User: The target is a GCN5-related N-acetyltransferase from Aliicoccus persicus.

Target sequence: MDIITANTDELYEQCLDIRFKVFVDEQKVPKNEEVDQFEKECTHFLVKIDDEYVGTARFRAKSENTVKVERVAVHSAYRGRGIGFKLMEHMHEVAKINGYTYAVLGAQVHAVKFYESLGYEIDSDIFLDAGIEHYMMKKSL

Starting minibinder: DDDVEDFFRRRFSPAYRDELRDFLRDEFGLGDDDEEGEDAARDAILAVLEDRKNFEGIEDDEEAFRELLKRAVAFLQPR

Predicted complex (target, then binder):
């Protein structure tokens, strides 16, 4: 598999296609909440397998030393292969190379212990995202 | 609710133990001795699966188990 930066409009549209299938169609996120004001400031990534784009993620500068990892989505037919995990590793490495020292993400409350096992720690009070309770979680890179 | 819980309990029997363990290790990059990570991932998946909204269109059979795992892991990824 290859992980690439979506640095053209055509590649960005592939990112959106995957996000709509996963977040809007499967997870029932309202369509008007899926595309937000951060699209152009994010770095977007794609996973390519055999000429198919099967996974995407994005990150953005949250502060001078912190990136926020967002919109990790893997096409349903390709789940179970560690693609989401590889996207996370890739984003952590890119952020580290670019001088960031922390990554944050929003974790659903029932995923908190899972992210703790990956070295994340709770970094906020509970908040709602698309009607689901989350914590912001933070990891040293 | 009882029917959904019975379905999960049957699928977590010894007959299916290796499939769940291998799925979790492959999906989350867990090492062979990462029992804490496996338990955390398993518990997170079970919490997602107990939400019956995630099971629309799924029948109570063997193909459903793998499909349920794939549906559940999508909810563990950050949006």
């Amino acid at each position: 598999m290859d992980i690439i930066t979506a640095n053209t409009d055509e590649l960005y549209e592939q990112c959106l296609d995957i996000r709509f299938k996963v977040f809007v169609d499967e997870q029932k996120v309202p369509k008007n909440e899926e595309v937000d004001q951060f699209e152009k400031e994010c770095t977007h990534f794609l996973v390519k397998i055999d000429d198919e784009y099967v996974g995407t993620a994005r990150f953005r500068a949250k502060s001078e030393n912190t990136v926020k990892v967002e919109r990790v989505a893997v096409h349903s037919a390709y789940r179970g292969r560690g693609i989401g995990f590889k996207l996370m590793e890739h984003m952590h490495e890119v952020a580290k190379i670019n001088g960031y020292t922390y990554a944050v993400l929003g974790a659903q409350v029932h995923a908190v212990k899972f992210y703790e096992s990956l070295g994340y720690e709770i970094d906020s009070d509970i908040f709602l995202d698309a009607g689901i309770e989350h914590y912001m979680m933070k990891k040293s890179l | 609710d009882d029917d959904v819980e019975d379905f999960f309990r049957r699928r977590f029997s010894p007959a299916y133990r290796d499939e769940l363990r291998d799925f979790l290790r492959d999906e989350f990059g867990l090492g062979d001795d990462d029992e804490e990570g496996e338990d955390a991932a398993r518990d997170a998946i079970l919490a997602v699966l107990e939400d019956r909204k995630n099971f629309e269109g799924i029948e109570d059979d063997e193909e459903a188990f793998r499909e349920l795992l794939k549906r559940a892991v999508a909810f563990l990824q950050p949006r």

Model: All structures and binding outcomes here are computed, not measured.

User: Is the binder variant Phe28Trp/Ala44Val/Phe75Lys/Arg79Gly predicted to bind less or more avidly than the starting design?

Model: Far less avidly, with no reliable pose. In the starting binder, Phe28 rests on target Phe114, Ala44 grazes target His110, and Phe75 lies against target Gln27. The binder's last residue, Arg79, forms salt bridges with target Glu34 and Asp129. Glycine cannot supply these, though any of the replacements could contribute.

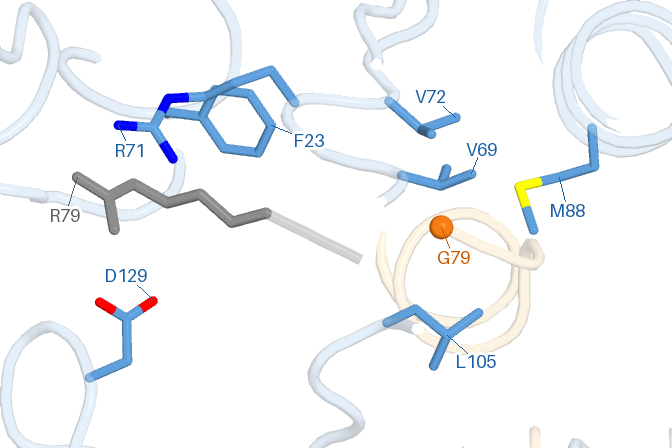
Arg79Gly overlaid on the earlier pose near target Phe23, Arg71 and Asp129, with the old side chain gray, the new orange and target residues blue. Throughout, dashed lines are the polar contacts of just the one model drawn; the text follows the consensus of the predictions, so the two can differ.

User: Sort Ala47Ser/Lys70Met/Gln77Leu/Pro78Glu by prediction: stronger binder, weaker binder or no change.

Model: Much weaker binder, and its placement is uncertain. Originally, binder Ala47 meets target His110, binder Lys70 meets target Arg79, and the tail residues Gln77 and Pro78 lie on target Val72. A charge in place of proline may suit that nonpolar surface poorly, but it is not isolated here.

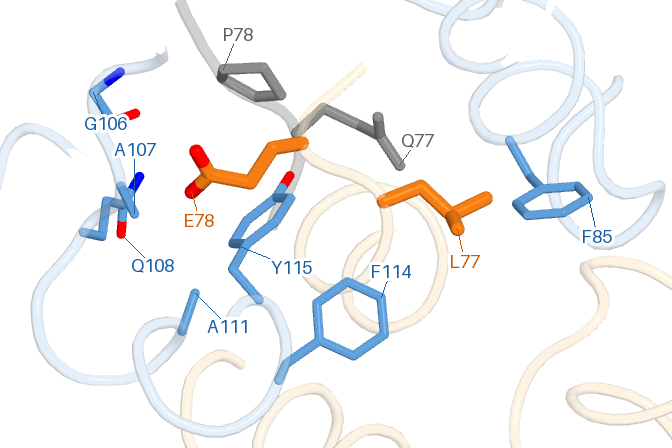
Pro78Glu and Gln77Leu overlaid on the earlier pose near target Phe85, Gly106 and Tyr115.

User: If the binder carried Ala40Val, would predicted binding get stronger?

Model: No, it would weaken sharply, leaving no dependable pose. Ala40, in the binder's third helix, sits against target Lys113 and Phe114. The space probably fits a methyl group but not a branched side chain.

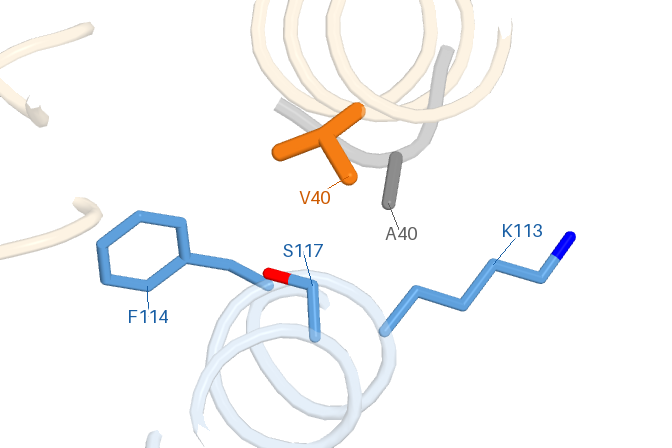
Ala40Val beside target Lys113, Phe114 and Ser117.

User: Does Phe28Thr bind less or more avidly in the model than the best design so far?

Model: Much less avidly, and the model cannot place it with confidence. Phe28, in the binder's second helix, lays its ring against target Phe114. Small, polar threonine likely cannot replace that aromatic packing.

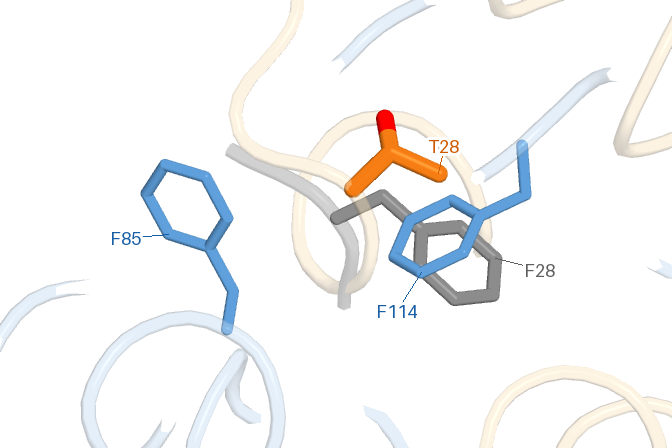
Phe28Thr beside target Phe85 and Phe114.

User: Which predicted bin takes Ala74Glu: stronger, weaker or unchanged?

Model: Weaker, by a wide margin, with no settled pose. Ala74, in the binder's fourth helix, touches target Arg79, and its backbone hydrogen-bonds to target Gln27. Glutamate might seem a good partner for arginine, but it may be too large here or repelled by nearby target Glu26.

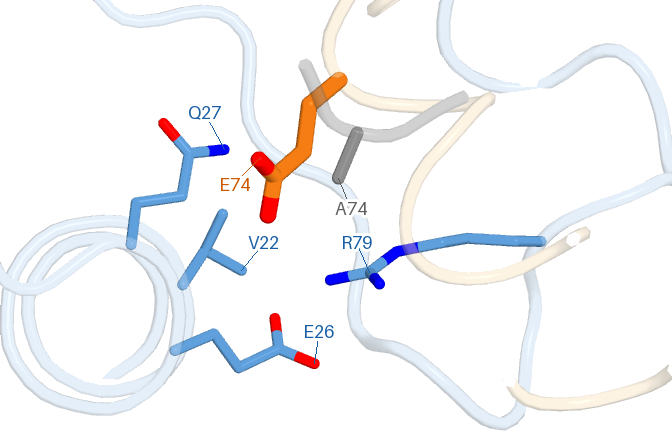
Ala74Glu overlaid on the earlier pose near target Glu26, Gln27 and Arg79.

User: Would Gly29Trp/Gly37Gln/Pro78Ile/Arg79Leu strengthen predicted binding?

Model: No, it would fall steeply, and no clear pose emerges. Binder Gly29 and Gly37 only brush target Phe85 and Ser117, respectively. In the tail, the variant gives up both the proline lying on target Val72 and Leu105 and the arginine's charge. The cause could lie at either site.

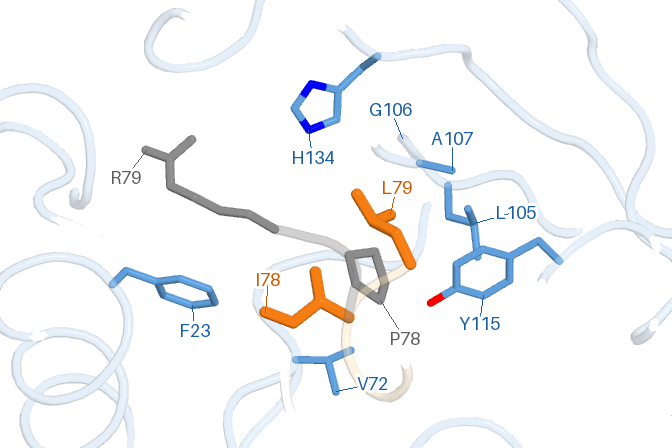
Arg79Leu and Pro78Ile overlaid on the earlier pose near target Phe23, Val72 and Leu105.

User: Is Ala47Leu expected to bind less or more avidly than the best design so far?

Model: Far less avidly. Leucine in the binder's third helix still lies against target His110, as alanine does, so the contacts do not explain the drop.

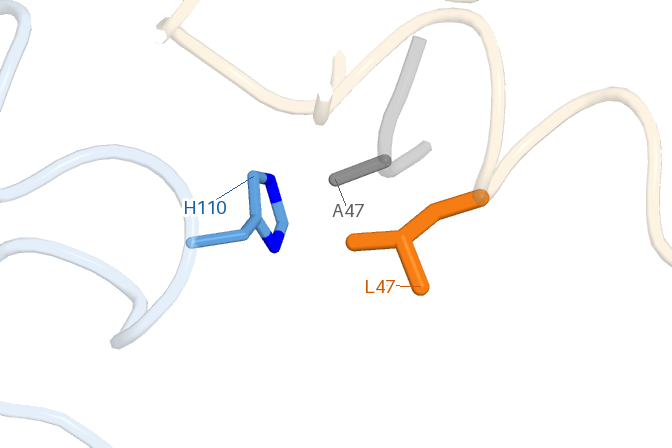
Ala47Leu beside target His110.

User: Classify Arg79Val: is the prediction stronger, weaker or no change?

Model: Much weaker, without a trustworthy pose. Binder Arg79 runs along target Phe23, Val29 and Arg71, hydrogen-bonds to the backbone of target Glu33, and pairs with target Glu34 and Asp129. Valine has neither the reach nor the charge. The acidic partners apparently outweigh any repulsion from target Arg71.

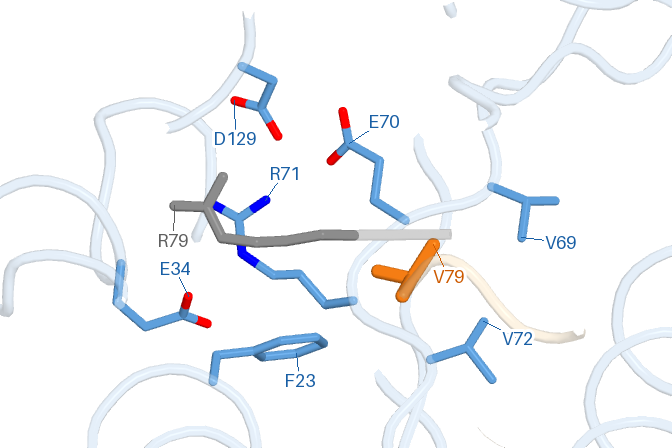
Arg79Val overlaid on the earlier pose near target Phe23, Glu34, Arg71 and Asp129.

User: With Pro78Glu alone, would modelled binding get stronger?

Model: No, it would weaken greatly, and the pose becomes unreliable. Binder Pro78 nestles against target Val72 and Leu105 while its backbone hydrogen-bonds to the backbone of target Arg71 and Val72. Its rigid ring probably holds the tail in shape, whereas glutamate adds flexibility and puts charge on a nonpolar patch.

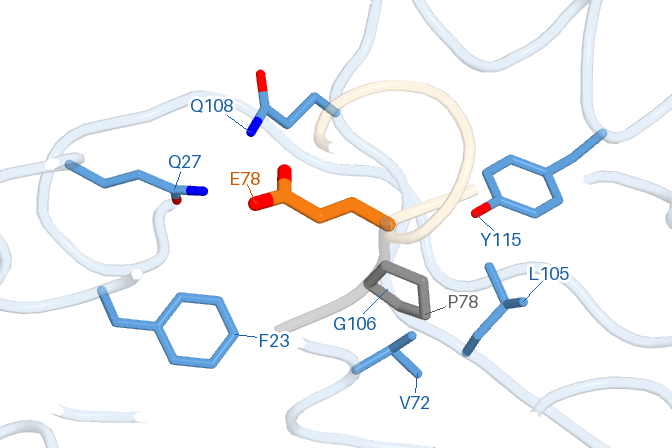
Pro78Glu overlaid on the earlier pose near target Val72, Leu105 and Tyr115.

User: Does Phe28Gln bind less or more avidly, as computed?

Model: Far less avidly, with no convincing placement. Glutamine is longer than threonine but likewise polar, which suggests that target Phe114 needs a nonpolar face more than it needs reach.

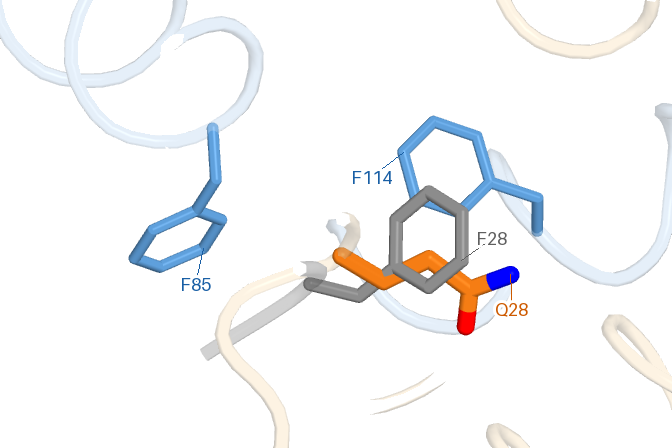
Phe28Gln beside target Phe85 and Phe114.

User: Sort Gly37Ala: stronger, weaker or unchanged in the predictions?

Model: Stronger binder, and it becomes the best design so far. Gly37, in the binder's third helix, just brushes target Ser117, and alanine adds light contact with target Phe114 and Leu118. The methyl may fill a small gap, and alanine also tends to stabilize a helix better than glycine.

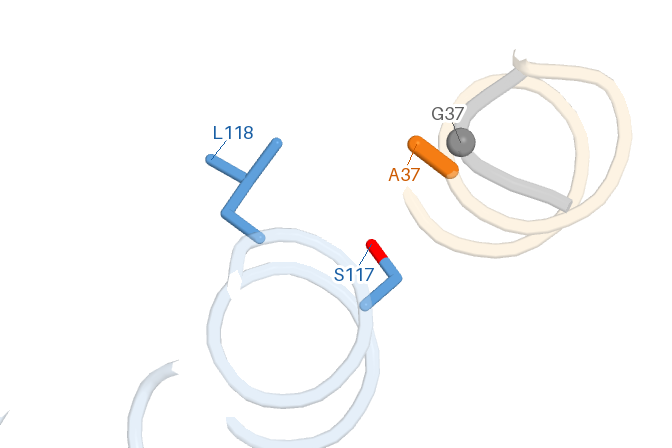
Gly37Ala beside target Ser117 and Leu118.

User: If that design also carried Ala40Lys/Val48Gly/Gln77Ile/Pro78Met, would predicted binding get stronger?

Model: No, it would weaken severely, with no firm pose. Lysine puts bulk and positive charge beside target Lys113, where even valine fares poorly. Glycine removes the side chain meeting target His110, and both tail residues on target Val72 change. Their separate effects are unknown.

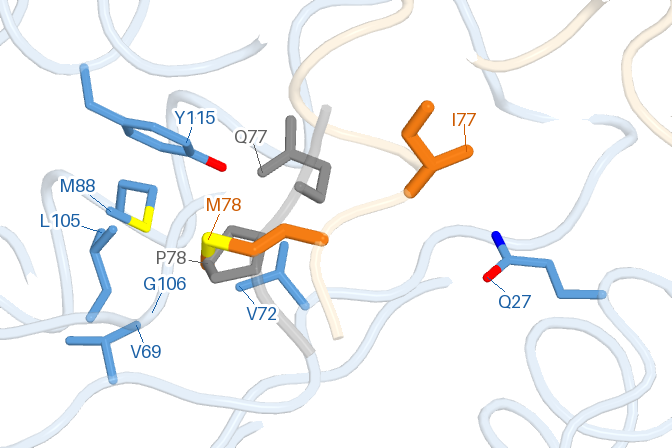
Pro78Met and Gln77Ile near target Val72, Met88 and Leu105.

User: Is Glu27Met/Phe28Tyr/Glu36Leu/Phe75Met predicted to bind less or more avidly than the best design so far?

Model: Much less avidly, and its position is unresolved. Binder Glu27 hydrogen-bonds to the backbone of the target loop Gly80, Arg81 and Gly82, which methionine cannot do in the same way. That is a plausible cause, but the binder's rings on target Phe114 and Gln27 also change, as does Glu36 at the edge near target Ser117.

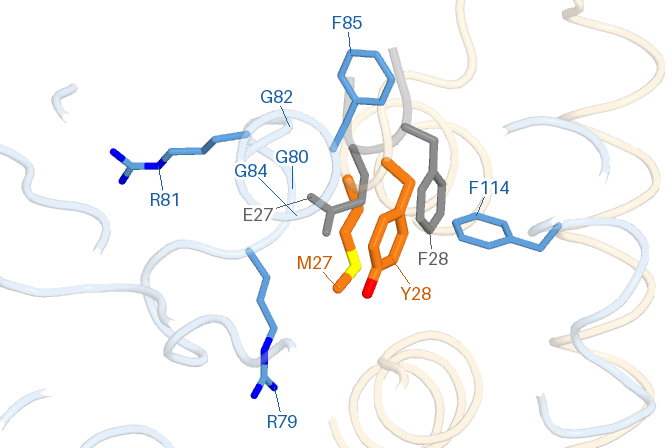
Glu27Met and Phe28Tyr near target Gly80, Arg81, Gly82 and Phe114.

User: Which predicted bin takes Asp26Ala/Asp43Glu/Phe75Pro/Gln77Tyr: stronger, weaker or unchanged?

Model: Stronger, so this is now the best design so far. Where binder Gln77 meets only target Val72, tyrosine also packs against target Gly84, Phe85 and Met88 and hydrogen-bonds to the Phe85 backbone. Binder Phe28 gains contact with target Phe85, and binder Pro78 with target Met88.

Binder Ala26 keeps the backbone bond to target Gly82, and position 43 has no steady contact either way. Binder Pro75 only skims target Gln27 and Gln108, and the hydrogen bonds to them from binder positions 74 and 75 disappear. Tyrosine is the likeliest source of the gain, though no variant isolates it.

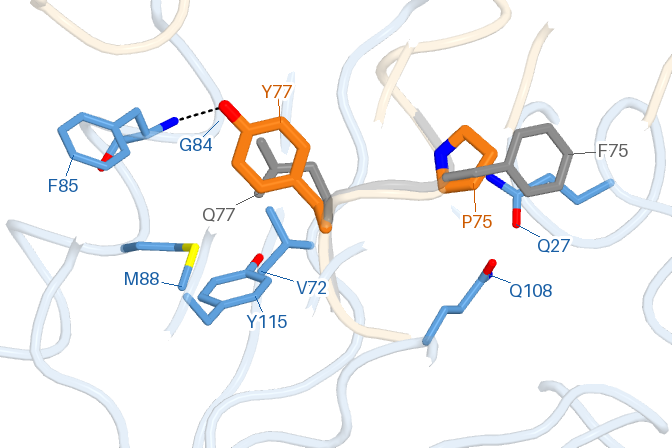
Gln77Tyr and Phe75Pro near target Gln27, Val72, Phe85, Met88 and Gln108.

User: Would adding Phe23Leu/Glu36Met/Tyr77Phe/Pro78Phe strengthen modelled binding?

Model: No, it would drop heavily, with no credible pose. The binder loses the ring lying on target Gly80 and the hydroxyl bonded to target Phe85, while a bulky group displaces its proline. Binder Glu36 only grazes target Ser117, but no single replacement can be blamed.

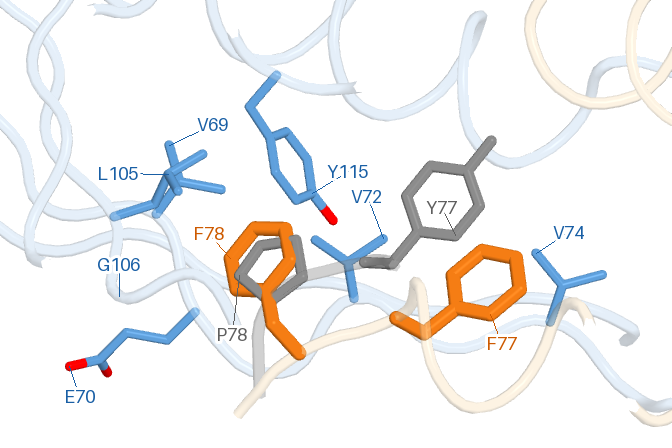
Pro78Phe and Tyr77Phe near target Val72, Leu105 and Tyr115.

User: Is Asp3Glu expected to bind less or more avidly than the best design so far?

Model: About equally avidly, and it is not carried forward. This position in the binder's first helix makes no lasting target contact with either residue, and the charge is unchanged.

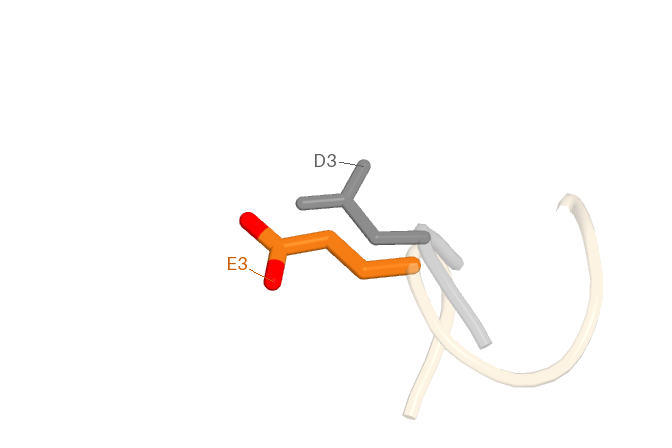
Asp3Glu, with no target residue close enough to be drawn.

User: Sort Phe28Ala/Ala74Glu/Leu76Glu/Tyr77Phe: predicted stronger, weaker or no change?

Model: Far weaker, with the pose in doubt. The binder gives up its ring against target Phe85 and Phe114, along with the tyrosine hydroxyl. It also gains acids at position 74, unfavorable alone in an earlier design, and position 76, whose backbone bonds to target Tyr115. Several losses may combine.

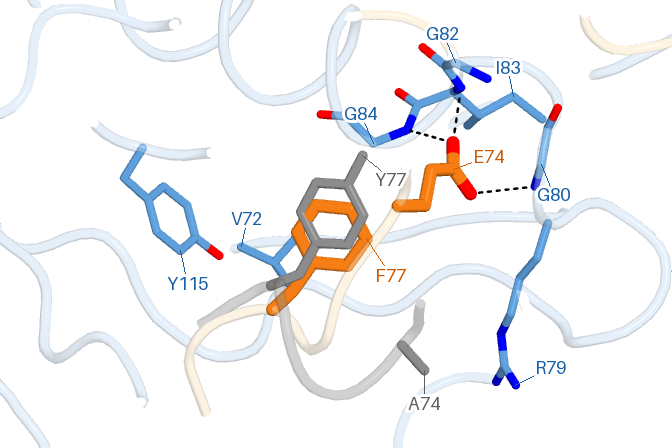
Tyr77Phe and Ala74Glu near target Val72, Arg79 and Gly84.

User: If the binder carried Arg71Tyr/Pro75Glu/Pro78Ile/Arg79Tyr, would predicted binding get stronger?

Model: No, it would weaken markedly, and no assured pose remains. Binder Arg71 and Pro75 touch the target only lightly, so suspicion falls on the tail. Isoleucine lacks proline's rigidity, and tyrosine cannot form salt bridges with target Glu34 and Asp129.

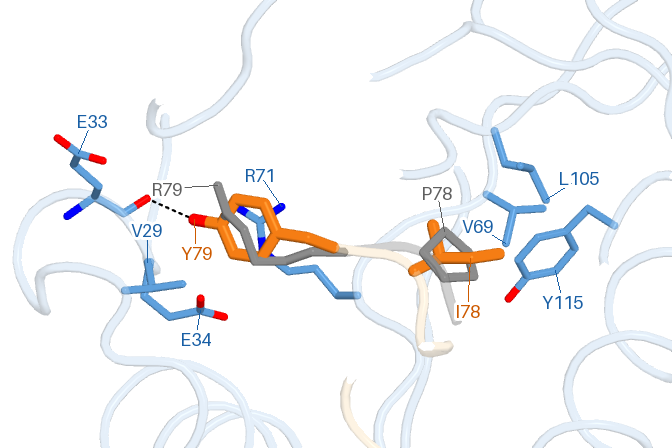
Arg79Tyr and Pro78Ile near target Glu34, Arg71 and Leu105.

User: Which design is best overall?

Model: The one carrying Asp26Ala/Gly37Ala/Asp43Glu/Phe75Pro/Gln77Tyr. It is predicted to bind far better than the start, with a confidently modelled interface.

Final sequence: DDDVEDFFRRRFSPAYRDELRDFLRAEFGLGDDDEEAEDAAREAILAVLEDRKNFEGIEDDEEAFRELLKRAVAPLYPR

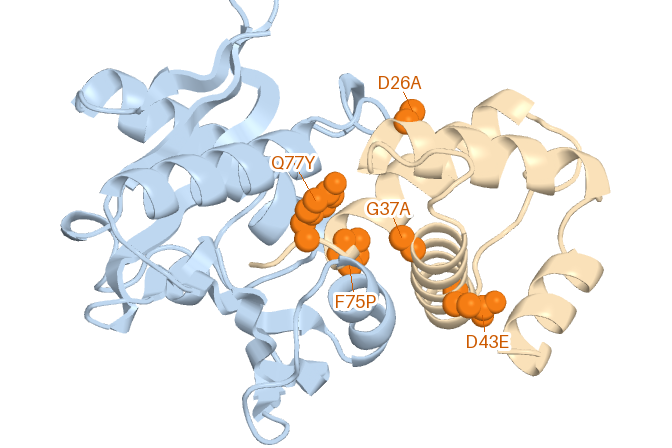
The final complex, with the target pale blue, the binder pale orange and side chains that differ from the start as orange spheres.

User: What does this target want from a binder?

Model: The predictions favor a binder tail of Tyr77, Pro78 and Arg79. Tyrosine offers a ring and a hydrogen bond near target Phe85, proline fits against target Val72 and Leu105, and arginine reaches target Glu34 and Asp129. Single replacements support the proline and arginine, while the case for tyrosine is indirect.

On the binder's helices, they favor phenylalanine at 28 against target Phe85 and Phe114, and alanine at 37, 40, 47 and 74. Binder Glu27, bonded to the target's Gly80 to Gly82 loop, also looks worth keeping, though it is never changed alone.

They disfavor polar residues at binder position 28, larger side chains at 40 and 47, glutamate at 74 or 78, and loss of the long, positive side chain at 79.